Nanobody edits against the Fe-S cluster assembly protein IscA

A cysteine, the first of an adjacent pair in a glycine-flanked loop, marked one edge of this site on IscA, an iron-binding Fe-S cluster assembly protein from Bacillales. Nothing was tested at the bench: all structures and effects on binding were model predictions.

Target sequence: MKISAEGKNYLDQILADSEVKTLRFFGVQGCCGMHLSVAIDPVQETDTVQTIEGINVAIDASIAPQLTDVKIHAEEEQGEIGLVLIGYTPTSC

Starting nanobody, numbered sequentially along the chain: QVQLQESGGGLVQAGGSLRLSCAASGSTRIYERPGWYRQAPGKQREFVAISNADSPKKAGSVKGRFTISRDNAKNTVYLQMNSLEPEDTAVYYCNVNLFFLQYWGQGTQVTVSA

This is the structural model for those sequences.
């Protein structure tokens, strides 16, 4: 997993305002099976933790196979900046 | 940063009703897929309902019993829960997203007694 310069700059800003300093990737039971959730959330015991470009990333084991080639990025749309994932294919319904 | 506060949980007897509310603050727009999830002890957090598309989506186990709605003027999402069963007992979480980043509330406990 990698982070772009834009992704790092965005994450540095939003984590600076948060007591929780970890970006967590985890699975939730969706309408068609396991769906990815990405949140600023405390590390859980079953997570694999790594530091990427100074960002603490926690990955739940249930979703880890879907994240192998993912790059964390940020985009601006209509004056809003937000986190996006390059190379992630959502689970279809 | 977006902050969510769930409310309306509690203890209710089977067959009863509860209405959950989720108030959002810290953003003036962006709730593309507001929804509700729940987590029972020892289980993964699971989908209950979302209110983002032309037609809301619901989990099969709650279809016909739960109704999701929203009030954009108040930045609030509601879950009306009717005909509650003991298996509906869980912590209920509201969820919204900004792009791929998802925000979760701290949860509200719903307990349904037989």
């Amino acid at each position: 997993m990698k982070i772009s310069a834009e992704g790092k700059n965005y994450l540095d800003q939003i984590l600076a305002d948060s007591e929780v300093k970890t970006l967590r990737f985890f699975g939730v039971q969706g309408c068609c099976g396991m769906h990815l959730s990405v949140a600023i959330d405390p590390v859980q015991e079953t997570d694999t933790v790594q530091t990427i470009e100074g960002i603490n990333v926690a990955i739940d084991a249930s979703i880890a196979p879907q994240l192998t080639d993912v790059k964390i990025h940020a985009e601006e749309e209509q004056g809003e900046i937000g986190l996006v994932l390059i190379g992630y294919t959502p689970t279809s319904c | 940063q977006v902050q969510l506060q769930e409310s309306g949980g509690g203890l209710v007897q089977a067959g009863g009703s509860l209405r959950l509310s989720c108030a959002a603050s810290g953003s003036t727009r962006i709730y593309e897929r507001p929804g509700w999830y729940r987590q029972a002890p020892g289980k993964q957090r699971e989908f209950v309902a979302i209110s983002n598309a032309d037609s809301p989506k619901k989990a099969g186990s709650v279809k016909g019993r739960f109704t999701i709605s929203r009030d954009n003027a108040k930045n609030t999402v509601y879950l009306q829960m009717n005909s509650l069963e003991p298996e509906d007992t869980a912590v209920y979480y509201c969820n919204v997203n900004l792009f791929f980043l998802q925000y979760w509330g701290q949860g509200t406990q719903v307990t349904v007694s037989a």

The binder's framework lay along the cysteine loop, with Phe47 against target Gly30 and Cys31. Binder residues 99 to 102, in CDR3, reached the target strands carrying Val38 and Leu83.

The first mutant, F99H, ranked lower than the starting sequence. Binder Phe99 had rested against target Glu77, Glu80, Ile81, Gly82 and Val84. The more polar histidine may have suited that surface less well, but the mutant could not be placed reliably enough to tell.

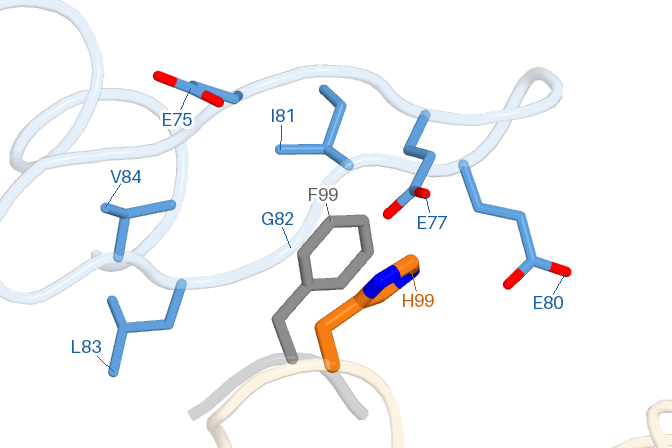
F99H beside target Glu77, Glu80, Ile81 and Val84, with the old side chain gray, the new one orange and target residues blue. Each close-up shows one of several predicted models, with close polar atoms joined by dashes; a bond that most other predictions lack is treated as absent in the text.

F99R with Q102D was predicted to strengthen binding greatly, and this mutant became the parent sequence. Binder Arg99 formed salt bridges with target Glu75 and Glu77, a natural match for this acidic stretch. Binder Asp102 kept the glutamine's hydrogen bond to target Ser37 and its backbone pairing with Val38, while binder Phe100 lost a backbone bond to target Leu83. Since the edits came together, neither could be credited alone.

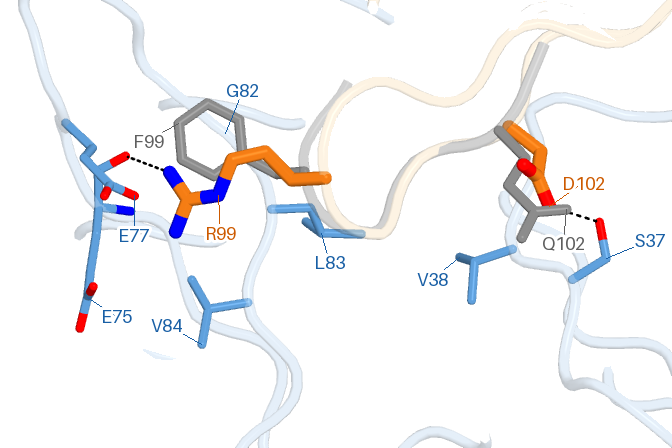
F99R and Q102D with target Ser37, Val38, Glu75 and Glu77.

R29G, in CDR1, left the ranking about level and was not kept. It removed the binder's salt bridge to target Glu80, while binder Arg99 gained a backbone hydrogen bond with target Leu83. Either the bridge mattered little or the new bond made up for it.

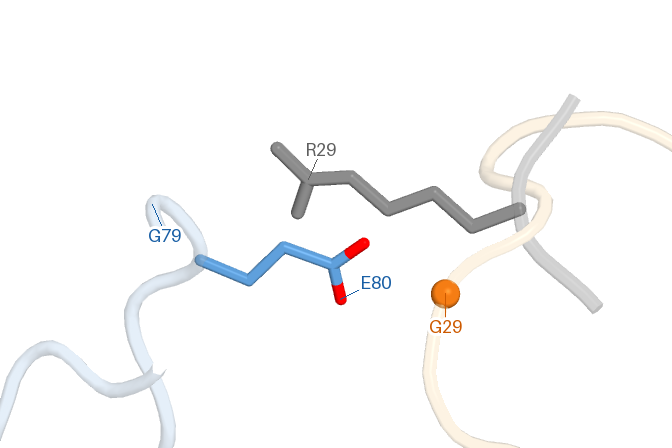
R29G near target Gly79 and Glu80.

F100G ranked higher and was carried forward. The binder's ring had covered target Leu83, Val84, Leu85, Tyr88 and Pro90, whereas glycine only grazed Val38 and Leu83. Binder Arg99 gave up its salt bridges to target Glu75 and Glu77, and its backbone now bonded to target Tyr10 and the backbone of Leu83. Glycine's flexibility may have let the loop settle in a way that outweighed the lost packing.

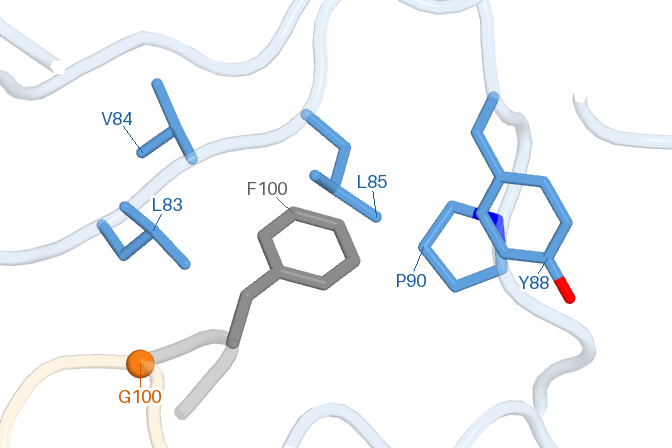
F100G with target Leu83, Val84, Leu85, Tyr88 and Pro90.

The mutant combining K57R, K58Y and L98D ranked better, and all three edits joined the parent sequence. Binder positions 57 and 58, in CDR2, had no lasting contact with the target before or after, and position 98 only brushed target Tyr10 in either form. The contacts did not explain the gain.

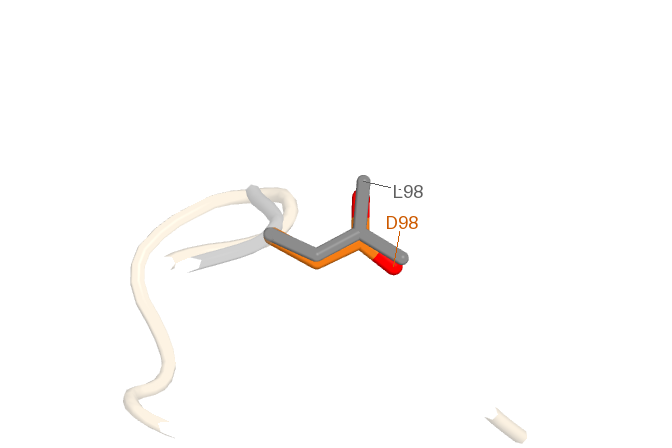
L98D, with no target residue near enough to be drawn.

G100I was predicted to weaken binding, so glycine stayed. Isoleucine added contact with target Val38, Leu83, Val84 and Leu85 and took over the Leu83 backbone bond from binder Arg99, which also let go of target Tyr10. The extra hydrophobic packing apparently did not repay the rearrangement of the loop.

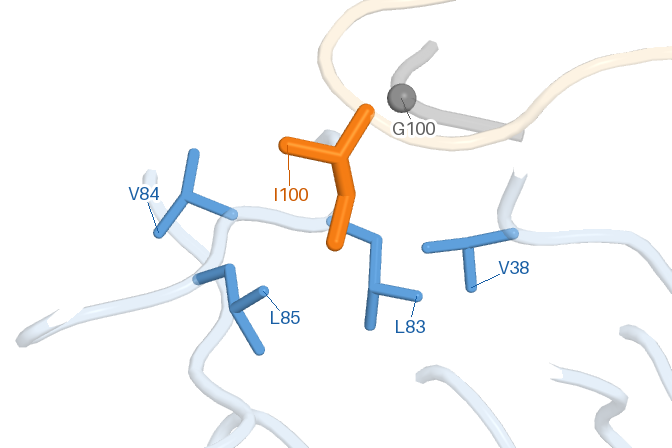
G100I with target Val38, Leu83, Val84 and Leu85.

Together, R99M, L101F and D102K ranked far below the parent sequence. In the parent, binder Leu101 sat in a hydrophobic pocket lined by target Ile14, Val38, Ile40 and Leu83, with hydrogen bonds from its neighbors holding the loop on either side. The mutant altered this whole segment and gave no dependable bound structure, so the cause stayed unresolved.

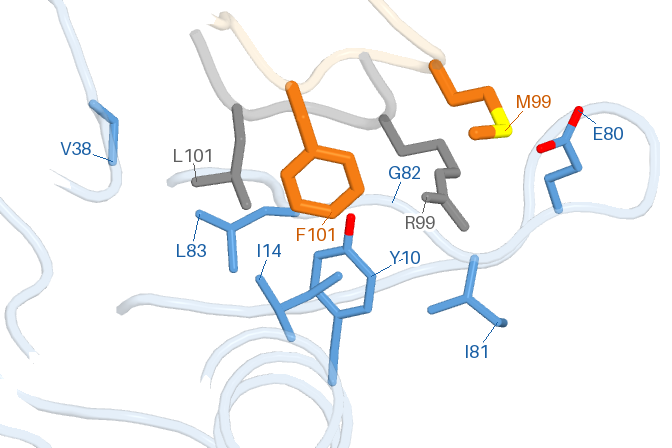
R99M and L101F, laid onto the parent's pose, with target Tyr10, Ile14, Val38, Glu80 and Leu83.

Y31L with E32K made no real difference to the ranking and was not adopted. These CDR1 positions made no steady contact with the target in either form, which probably explained why even a charge reversal was tolerated.

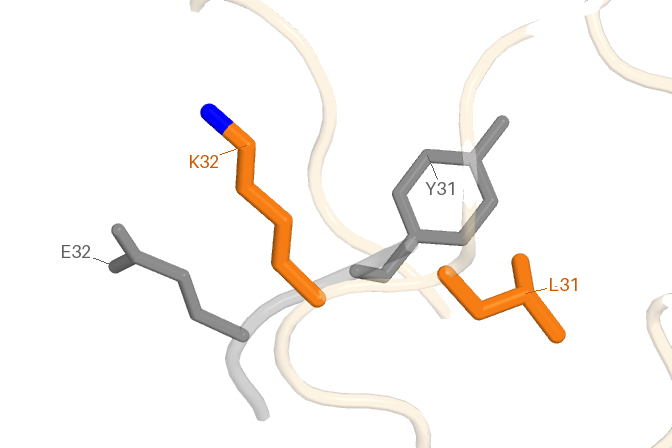
Y31L and E32K, with no target residue close enough to appear.

Pairing L101F with D102Y was predicted to weaken binding sharply. Aromatic rings replaced both the binder's pocket leucine and the aspartate bonded to target Ser37. They may have been too bulky for this stretch, although the modelled complex was too uncertain to show their contacts.

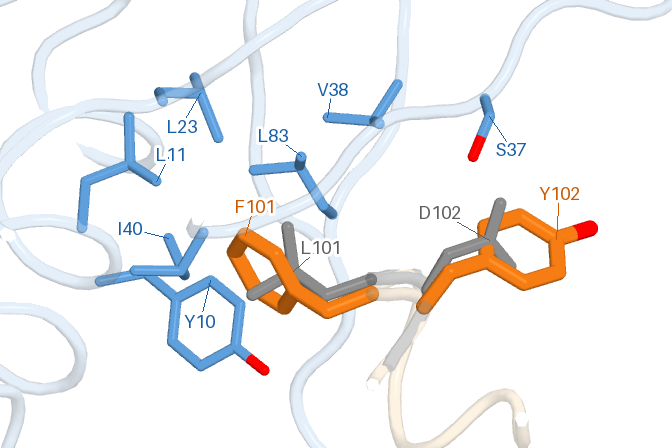
L101F and D102Y with target Leu23, Ser37, Val38, Ile40 and Leu83.

G100W ranked lower than the parent sequence. Tryptophan spread over the target patch that phenylalanine had once covered, from Leu83 to Pro90. Binder Arg99 regained its salt bridge to target Glu77 but lost its backbone bonds to Tyr10 and Leu83. As with isoleucine, a large side chain here seemed to pull its neighbor out of a more favorable arrangement.

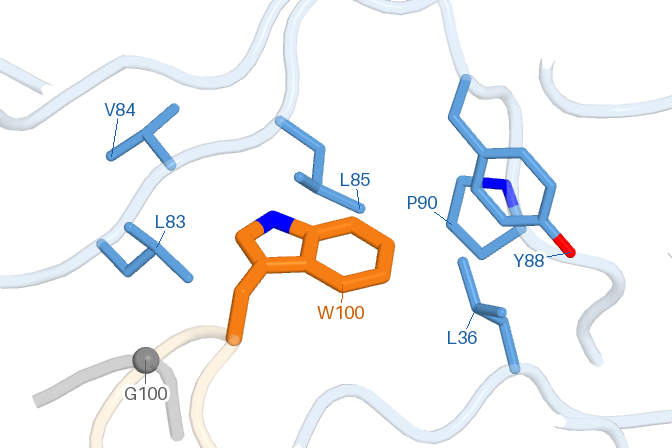
G100W with target Leu83, Val84, Leu85, Tyr88 and Pro90.

A mutant carrying D98E, R99K and L101F ranked far worse. Binder Glu98 made no stable contact, while Lys99 formed a salt bridge with target Glu77 and kept the backbone bond to Leu83. Binder Phe101 stayed in the pocket, reaching target Leu23 and Ala39 but leaving Leu83. Every edit preserved charge or hydrophobic character, so shape was the likelier problem, perhaps that of the ring.

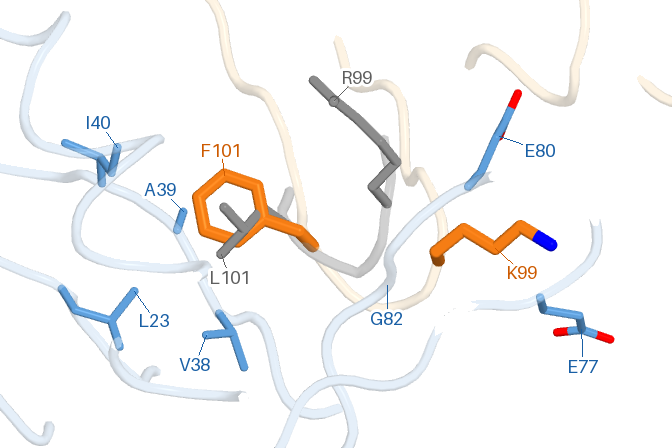
R99K and L101F with target Leu23, Val38, Ile40, Glu77 and Gly82.

L101F with Y103R also ranked far lower. Binder position 103 was peripheral, skimming target Ile14 as tyrosine and Ile40 as arginine. Binder Phe101 extended to target Tyr10, Leu11 and Leu23 and lost Val38. This pointed toward a poor fit for the ring, though an effect of the added charge could not be excluded.

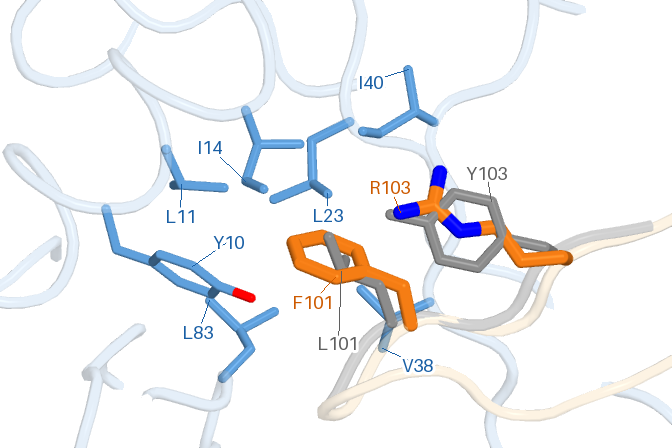
L101F and Y103R with target Tyr10, Leu11, Ile14, Leu23 and Ile40.

With G100E and L101F, predicted binding was much weaker. Binder Glu100 lay against target Val84 and Leu85 and hydrogen-bonded to the latter's backbone, and binder Phe101 added target Leu23 and Ala39 to the leucine's contacts. Meanwhile, binder Arg99 lost its backbone bonds to target Tyr10 and Leu83. Losing the glycine and crowding the pocket could both have contributed.

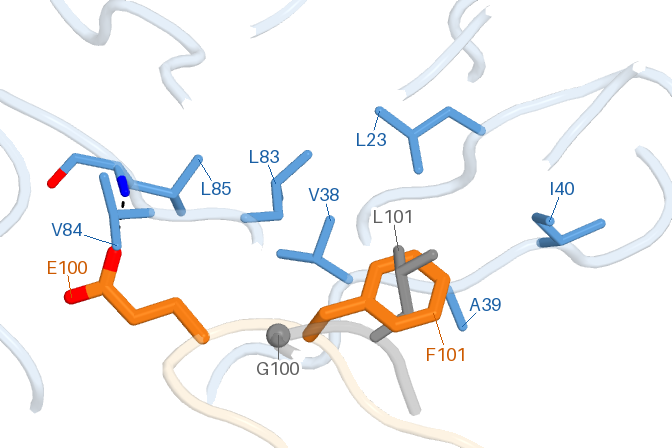
G100E and L101F with target Leu23, Val38, Ile40, Val84 and Leu85.

R99F ranked about the same as the parent sequence, which kept its arginine. Phenylalanine preserved the packing against target Glu80 and the backbone bond with Leu83. The bond to target Tyr10 disappeared, as did binder Arg29's salt bridge and the contacts of binder Leu101 with target Ile14 and Leu83. A positive charge at binder position 99 therefore seemed dispensable in this background.

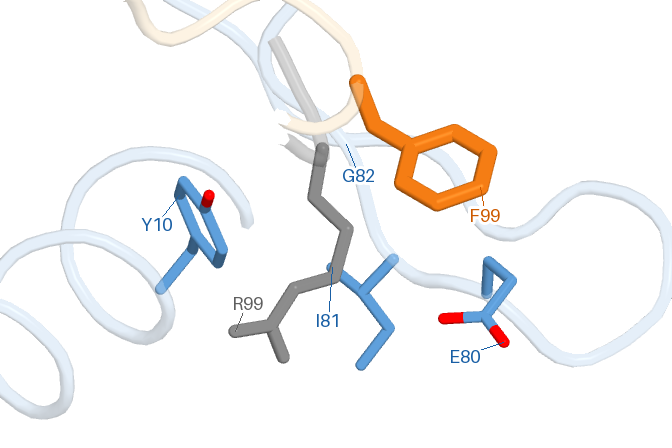
R99F with target Tyr10, Glu80, Ile81 and Gly82.

The combination of G100I, L101M and D102L ranked much worse. It included an isoleucine already unfavorable alone, changed the binder's pocket residue and removed the side chain able to hydrogen-bond with target Ser37. No trustworthy placement emerged to separate these possible causes.

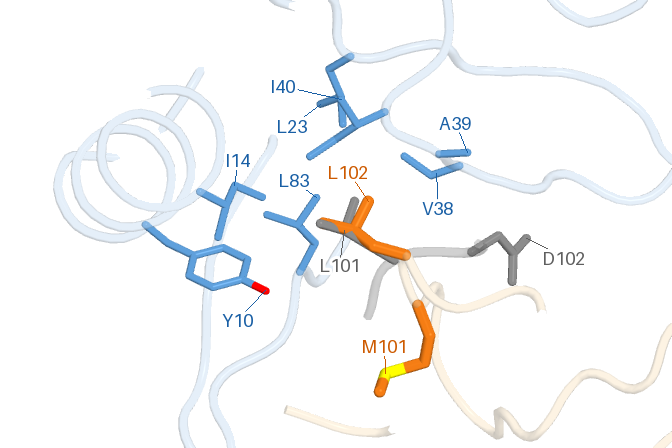
L101M and D102L with target Ile14, Leu23, Val38, Ile40 and Leu83.

R99I with D102E was predicted to weaken binding greatly. Binder Ile99 kept the backbone bond to target Leu83, and the longer Glu102 kept the bonds to target Ser37 and Val38 while reaching His35. However, binder Leu101 slipped off target Ile14 and Leu83, and binder Arg45 came close to the like-charged target Arg24. The same slip had been tolerated with R99F, so the repulsion, the longer acid or isoleucine's branching seemed more plausible causes.

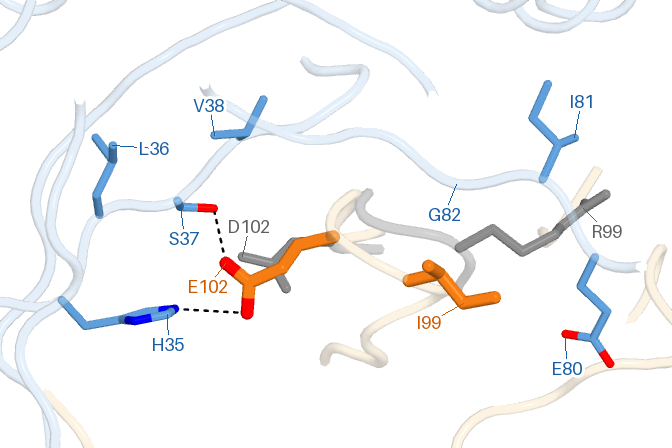
R99I and D102E with target His35, Ser37, Val38, Glu80 and Gly82.

The best design overall carried K57R, K58Y, L98D, F99R, F100G and Q102D. It ranked far higher than the starting nanobody, and its interface was predicted with confidence.

Final sequence: QVQLQESGGGLVQAGGSLRLSCAASGSTRIYERPGWYRQAPGKQREFVAISNADSPRYAGSVKGRFTISRDNAKNTVYLQMNSLEPEDTAVYYCNVNDRGLDYWGQGTQVTVSA

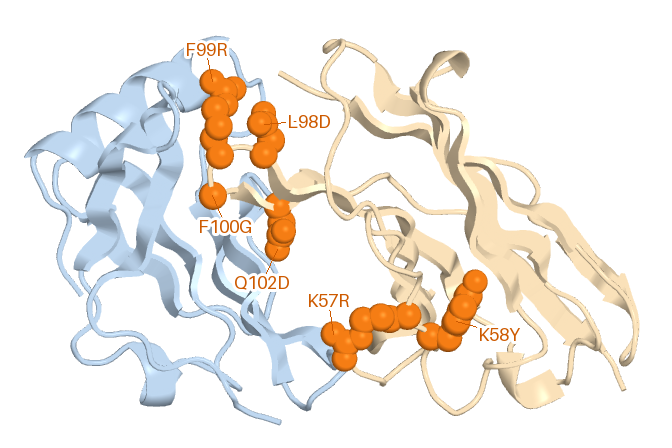
The whole final complex, with the target pale blue, the binder pale orange and side chains that differ from the start as orange spheres.

The predictions favored a binder that met this target largely through backbone pairing and compact hydrophobic contacts. In the binder's framework, Arg45 and Phe47 paired with the backbone of target Gln29, while Tyr37 and Trp104 covered target Val28, the tryptophan also reaching Phe26 and Ser37. These positions were never edited, so their tolerance remained unknown.

In CDR3, the favored pattern was arginine or phenylalanine at 99 with its backbone bonded to target Leu83, glycine at 100, leucine at 101 in the pocket by target Val38 and Ile40, and a short polar aspartate at 102 against target Ser37. The predictions argued against bulky side chains at 100 and, in the starting background, histidine at 99. Every mutant that replaced binder Leu101 or Asp102 ranked far lower, and although those edits always came with others, phenylalanine at 101 and larger residues at 102 looked best avoided.